Tuning a minibinder against a Pyrodictiaceae protein

The target was a heavy-metal chelation domain-containing protein from Pyrodictiaceae, or possibly one domain of it. The site was a patch of helices and loops, rich in arginine and lysine, with aromatic and aliphatic side chains among them.

Target sequence: MGEKDYWLRLARALRSELDSSLRSWAGLPVVDYFIGFQYAYVQLEGGWCGVAAAPYWSGRRHEPLAEALEDATPRMLARLVEKTANSLAASLALAAVNAATNAWIECTTEPGIEFGLDALDLVKSGSGTVILVGYMAPIARKLRKMGYKVYVTELERRLVAKASIDGFPVIGGLELEHVAANADMFVVSGAALIDPPSLFPLLESARSAEIVLVGASSSFHPRIAWRLSASIVAGIYIDRTVCSYVRRAVAQGGGPYMVERSWGVRLVKWAAARQS

Starting minibinder, 76 residues: MSPELRAVLDEFAREFARLFRRHNRKARRAGRPFDNAAFGREYDDLVSRQYRRARRAQKRNGDGEELDEIIDLLFP

Computed backbone of the complex, before any changes:
């Protein structure tokens, strides 16, 4: 499988739902965007906004996009992931799809997601080996408390340091390959989606592990998560009325949760599990 | 919250602000975009140092795990 196929896998998952479950919002123009240090922000016509991890998190070099982003649509941005195969396009496409998902949540009477839940509330109780792809300290602590053996794979120096300080083994290379082949579960940060060639081969190396997708970057329609082979997805809902606070947080180098600390604005968590 | 832990968190907030302002000034003086790579390298070092200090202070002073959420929000 060439690297281009992994970018195509992401692009296809997004486009498939932009052409179906999210069709009503897939053509809304981008009216504002910002690429911050930690997150990218997109706002669509109608006021709905979304965020996703900024290209900084991929560790890859990327080219600037040549196309004007004003009046681009979620559908056009998803096509750019396929066309450009770079993390900047992925960041913007994910943010746009997350914005469209927030519109879908607002406009759907019973969207089939569970508000107020964390992803791990939907994980069946168990033991075994978990690979945490992208270090998320609260999730790592909860997994250990539930009785799992937790291994971390993380590319960012800062997050590797945090995991080590918190007492979680960080693994890579051949050790990661061996542990991944026998892992019972992968808990994957949505931020990892901006670098499909790093993420998807790892997940494909697992034989029968469950895949749980978590984070602000994975705040998209659950069917997208199912197309990416996840059985559980969790994200955040951003009300249109607080988008200006989120935009400000991103512009100041923070993430969406900064709005809670800085301005007392609460974001709503949600989770969904794939029905059999 | 213990005084030691609070001092670490307050110092982090000040150091972050100084770092962010310094890089903004550098970009404006040079007439160039904000240098995310240079800022990111210094930010990573700052967070690693201060996160370690915060966790050590928490443990040393018996600050409970209820403060984990606050610390996690400050050191994303």
């Amino acid at each position: 499988m060439g690297e281009k196929d992994y970018w195509l896998r992401l692009a296809r998952a997004l486009r498939s739902e932009l052409d179906s479950s999210l069709r009503s919002w897939a053509g809304l123009p981008v009216v504002d965007y910002f690429i911050g240090f930690q997150y990218a922000y997109v706002q669509l016509e109608g006021g709905w906004c979304g965020v996703a991890a900024a290209p900084y998190w991929s560790g890859r070099r990327h080219e600037p996009l040549a196309e004007a982003l004003e009046d681009a649509t979620p559908r056009m941005l998803a096509r750019l992931v396929e066309k450009t195969a770079n993390s900047l396009a992925a960041s913007l496409a994910l943010a746009a799809v997350n914005a469209a998902t927030n519109a879908w949540i607002e406009c759907t009477t019973e969207p089939g997601i569970e508000f107020g839940l964390d992803a791990l509330d939907l994980v069946k109780s168990g033991s075994g080996t978990v690979i945490l792809v992208g270090y998320m300290a609260p999730i790592a602590r909860k997994l250990r408390k539930m009785g799992y053996k937790v291994y971390v794979t993380e590319l960012e120096r800062r997050l590797v340091a945090k995991a080590s300080i918190d007492g979680f083994p960080v693994i890579g290379g051949l050790e990661l390959e061996h542990v991944a082949a026998n892992a019972d579960m992968f808990v994957v940060s949505g931020a990892a989606l901006i670098d499909p060639p790093s993420l998807f081969p790892l997940l494909e190396s697992a034989r029968s592990a469950e895949i749980v997708l978590v984070g602000a970057s994975s705040s998209f329609h659950p069917r997208i998560a199912w197309r990416l082979s996840a059985s559980i997805v969790a994200g955040i809902y951003i009300d249109r009325t607080v988008c200006s606070y989120v935009r400000r947080a991103v512009a100041q180098g923070g993430g969406p949760y900064m709005v809670e600390r800085s301005w007392g604005v609460r974001l709503v968590k949600w989770a969904a599990a794939r029905q059999s | 919250m213990s005084p030691e832990l609070r001092a670490v968190l307050d110092e982090f907030a000040r150091e972050f602000a100084r770092l962010f302002r310094r890089h903004n000034r550098k970009a404006r003086r040079a007439g160039r975009p904000f240098d995310n790579a240079a800022f990111g390298r210094e930010y990573d070092d700052l967070v690693s140092r201060q996160y370690r200090r915060a966790r050590r202070a928490q443990k040393r002073n018996g600050d409970g795990e209820e403060l984990d959420e606050i610390i996690d929000l400050l050191f994303p």

Nothing here was measured: the structures were predicted, and each change in binding reflects how the prediction scored that mutant's interface. Every mutant was made from the working design, meaning the best one so far, and compared with it.

The first mutation was D68→Y in the binder's third helix, where the aspartate formed a salt bridge with target R141. The mutant was inferior by the score and was dropped. It could not be placed on the target with confidence, perhaps because a neutral ring cannot replace the charge pair.

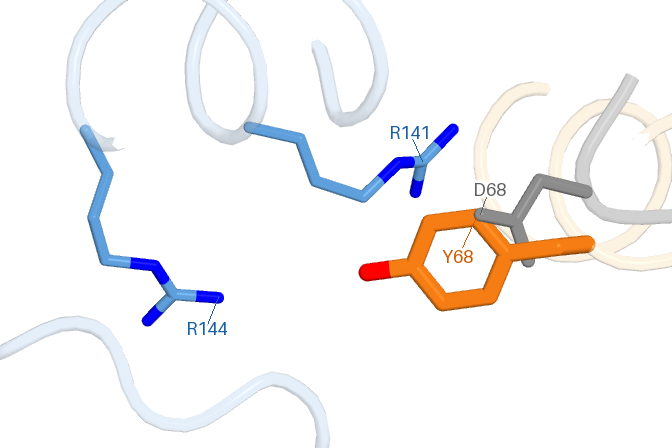
D68→Y overlaid on the earlier pose near target R141 and R144, with the old side chain gray, the new one orange and target residues blue. Here and below, any dashes link polar atoms that lie close in one sampled model; some don't hold up in repeat predictions, and the text doesn't count them.

In the second helix, G40→S replaced a glycine that only grazed target F37 and Y56. This mutant scored as inferior, so glycine stayed. Its placement was uncertain, though a polar hydroxyl may sit poorly beside those two rings.

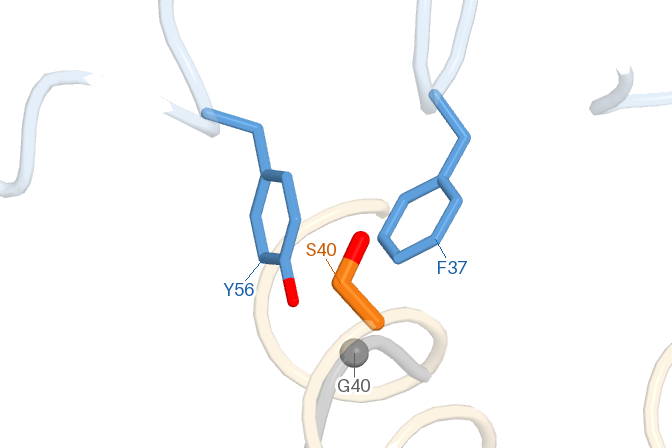
G40→S overlaid on the earlier pose, beside target F37 and Y56.

L73→F changed a third-helix leucine that rested against target Y257. The score was essentially unchanged, and leucine was retained. The phenylalanine lay against target M258 and R261 instead, while binder L74 lost its contact with R261, which suggests an even trade.

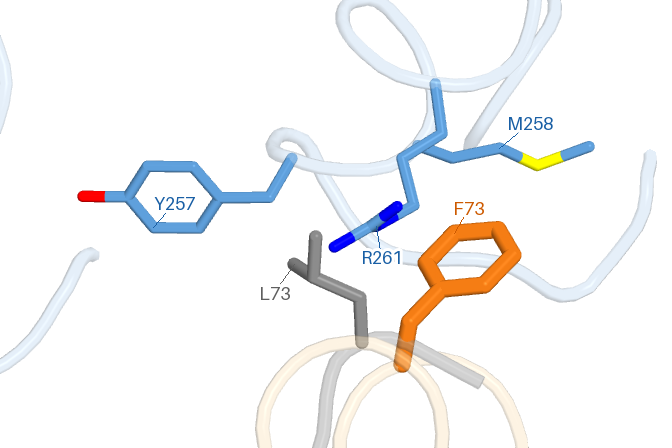
L73→F with target Y257, M258 and R261.

R41→E reversed the charge of a second-helix residue that brushed target R157. By the score it was far superior, and it became the working design. The glutamate also made little contact with R157, but binder D44 now leaned on that arginine, losing its hydrogen bond to target Y56, and binder N36 met target F37. Replacing a positive charge with a negative one probably suited this arginine-rich stretch even without close contact.

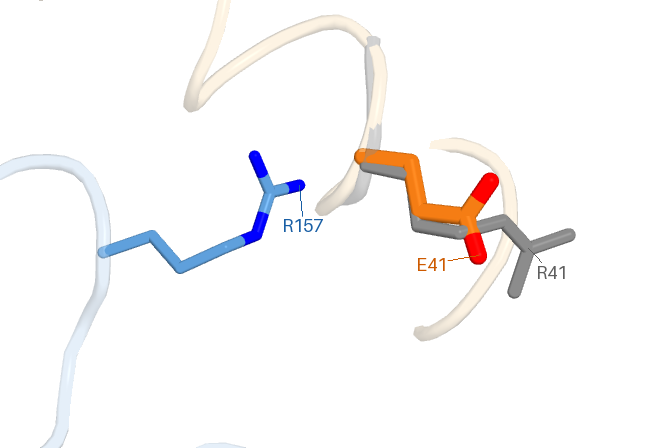
R41→E beside target R157.

Further along that helix, R55→H altered an arginine that lay against target I165 and formed a salt bridge with target D166, though it sat near the target's positive R141. The result was far inferior by the score and was discarded. No reliable pose emerged. Histidine, shorter and mostly neutral, probably could not maintain the bridge.

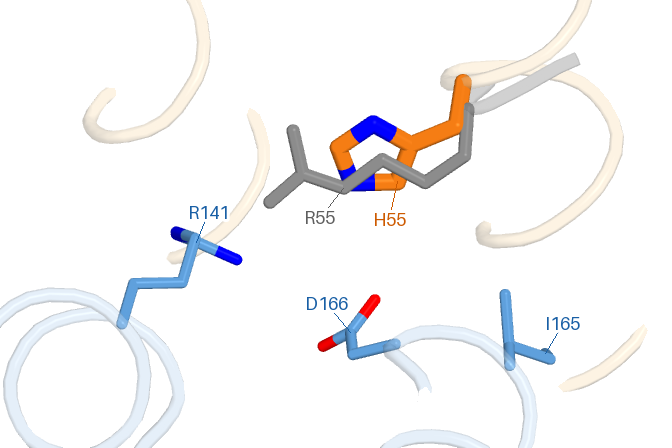
R55→H with target R141, I165 and D166.

D44→W replaced a second-helix aspartate that paired with both R157 and R158 on the target, close to the target's acidic E156. The score rated it far inferior, and aspartate stayed. The prediction could not settle on a placement, plausibly because both salt bridges were gone and a bulky ring had to fit.

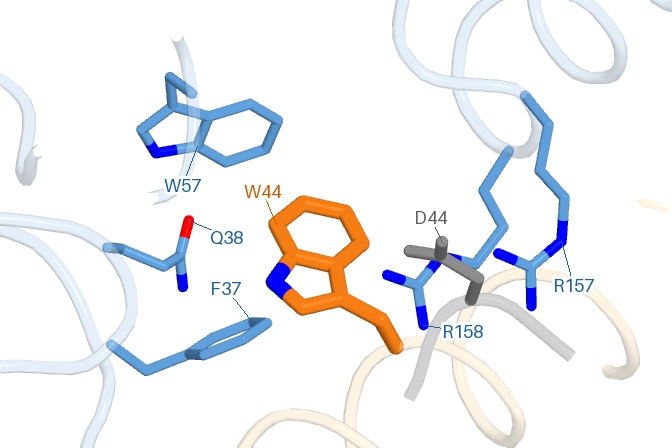
D44→W among target F37, Q38, W57, R157 and R158.

With R55→N, a small amide replaced the arginine that touched target I165 and D166. This mutant was far inferior by the score and was set aside. Its pose was unreliable. Like histidine, asparagine lacks the reach and positive charge that D166 seemed to favor.

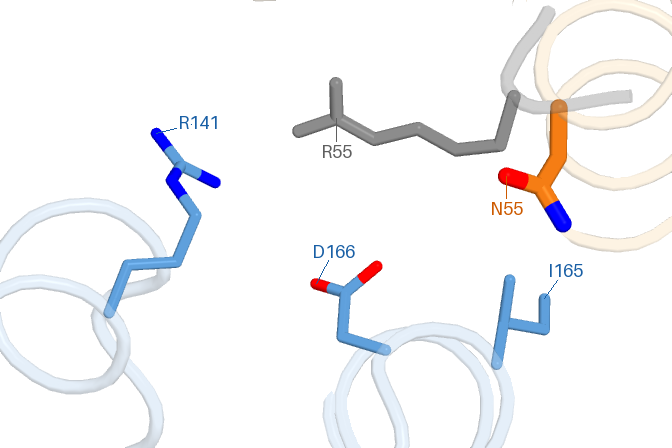
R55→N overlaid on the earlier pose, with target R141, I165 and D166.

G40→A added a methyl group where the glycine skimmed target F37 and Y56. It came out inferior by the score and was not kept. Alanine pressed against F37, but binder N36 lost that contact and binder D44 stopped leaning on target R157. The methyl may have nudged its neighbors out of place in this design.

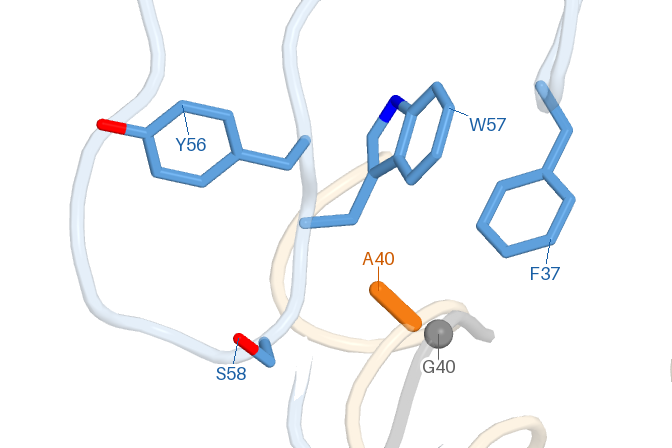
G40→A with target F37, Y56, W57 and S58.

Midway along the second helix, S48→I replaced a serine that scarcely reached target R158, A161 and I165. The mutant proved far superior by the score, and I48 joined E41 in the working design. Isoleucine nestled against target R157, R158 and A161. Elsewhere, binder E65 gained a salt bridge to target K145, and binder N36 left target F37. Arginine has a hydrocarbon stem beneath its charged tip, so two arginines and an alanine likely offered a nonpolar surface that serine had left uncovered.

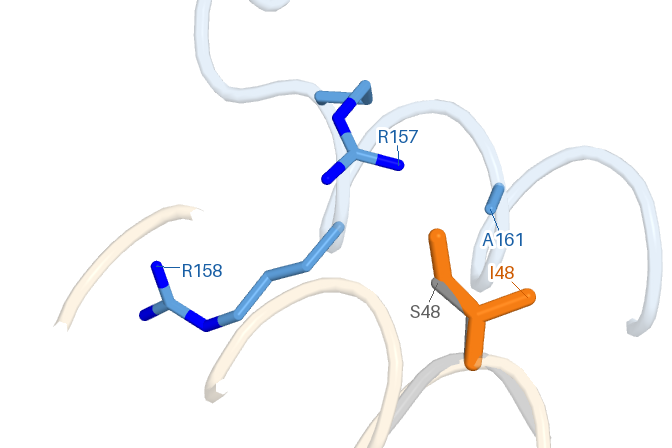
S48→I with target R157, R158 and A161.

E41→Y removed the glutamate, which by now held target R157 through both a salt bridge and a backbone hydrogen bond. The two designs scored about level, so E41 remained. Tyrosine preserved the hydrogen bond without the bridge. This suggests that the earlier gain at this position owed more to removing arginine than to adding an acid.

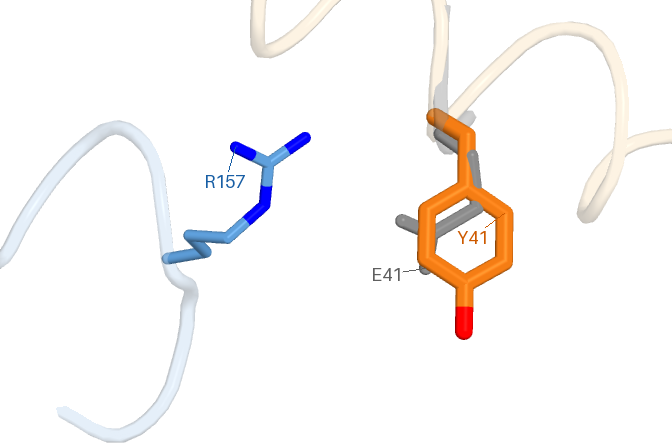
E41→Y beside target R157.

G40→A was then tried with I48 present, the glycine still just skirting target F37 and Y56. This time the score hardly moved, and glycine was kept. Alanine contacted both rings with no losses elsewhere, so the cost of a methyl here apparently depended on the surrounding interface.

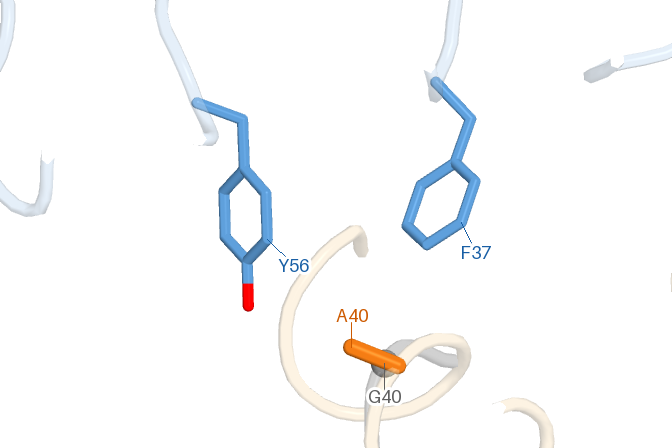
G40→A beside target F37 and Y56.

D44→K flipped the charge of the aspartate, which now formed a salt bridge with target R157, lay against target R158 and hydrogen-bonded to target Y56. Far inferior by the score, the mutant was dropped. The binder shifted, and the lysine found no lasting partner, probably repelled by the arginines. Together with the tryptophan result, this pointed to a need for a compact acid.

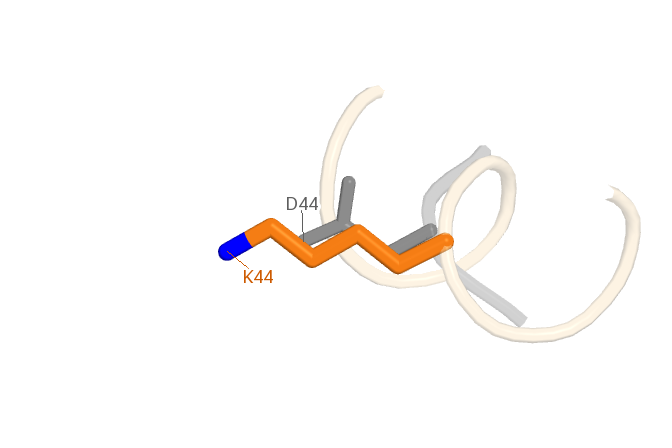
D44→K with the earlier binder overlaid on the new pose and no target residue near enough to draw.

Next door, Y43→V shrank a tyrosine that touched target F37 and R158 and hydrogen-bonded to target Q38. The score was comparable, leaving tyrosine in place. Valine contacted target F37 and W57, while binder P76 gained a backbone hydrogen bond to target R158. The new contacts may have offset those lost.

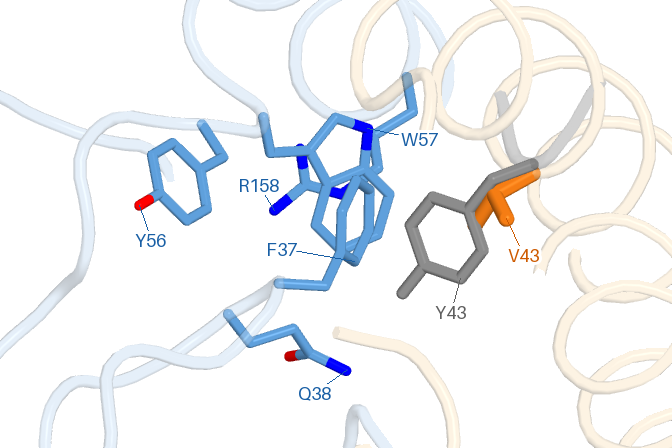
Y43→V among target F37, Q38, Y56, W57 and R158.

Near the start of the second helix, N36→E changed an asparagine then resting on target R61. It was neither clearly superior nor inferior by the score, and it was not carried forward. The glutamate lay against target Y56 and formed no salt bridge. This position had changed partners repeatedly, hinting at a loose edge of the interface.

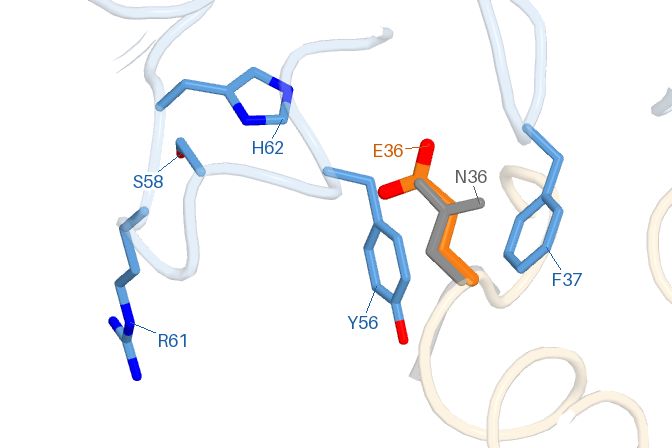
N36→E with target F37, Y56, S58, R61 and H62.

L74→Y replaced a leucine at the end of the third helix that sat against target R261. The score judged it superior, and it became the working design. Tyrosine kept the same partner, while binder N36 regained target F37 and binder P76 made a backbone hydrogen bond to target K162. An aromatic ring can lie favorably against arginine's charged group, which may have helped, though the contacts alone did not establish the cause.

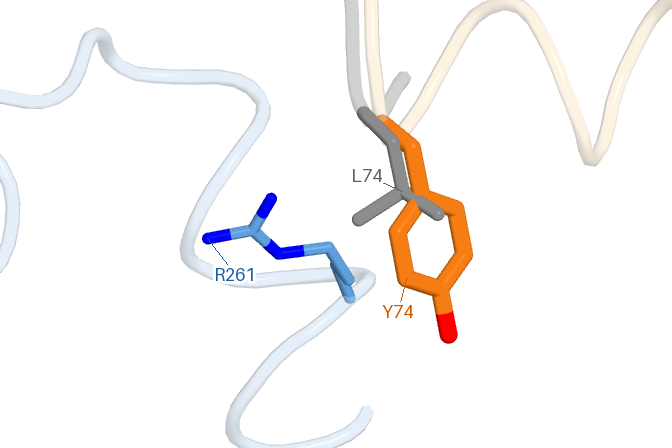
L74→Y beside target R261.

The best design overall carried R41→E, S48→I and L74→Y. It was far superior to the start by the score, and its interface was predicted with confidence.

Final sequence: MSPELRAVLDEFAREFARLFRRHNRKARRAGRPFDNAAFGEEYDDLVIRQYRRARRAQKRNGDGEELDEIIDLYFP

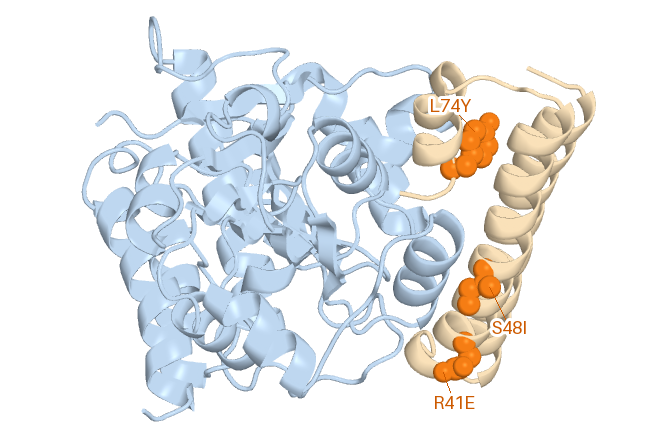
The final complex, with the target pale blue, the binder pale orange and side chains that differ from the start as orange spheres.

The predictions favored a binder whose second helix complemented the target from R157 to D166. That meant aspartate at binder position 44 for target R157 and R158, a nonpolar isoleucine at 48 against those arginines and target A161, and a long, positive arginine at 55 for target D166. On the binder's third helix, they favored an acid at 68 facing target R141 and tyrosine at 74 against target R261. Binder F20, F39, D45, Y51 and D72 also made contacts but were never varied.

Binder positions 36, 43 and 73 tolerated the one substitution each received, and 41 did about as well with tyrosine as with glutamate. Glycine was the safest choice at 40, where alanine was at best neutral. Above all, the predictions argued against putting a positive charge at binder position 41 or 44, and against giving up the salt bridges made by binder D44, R55 and D68.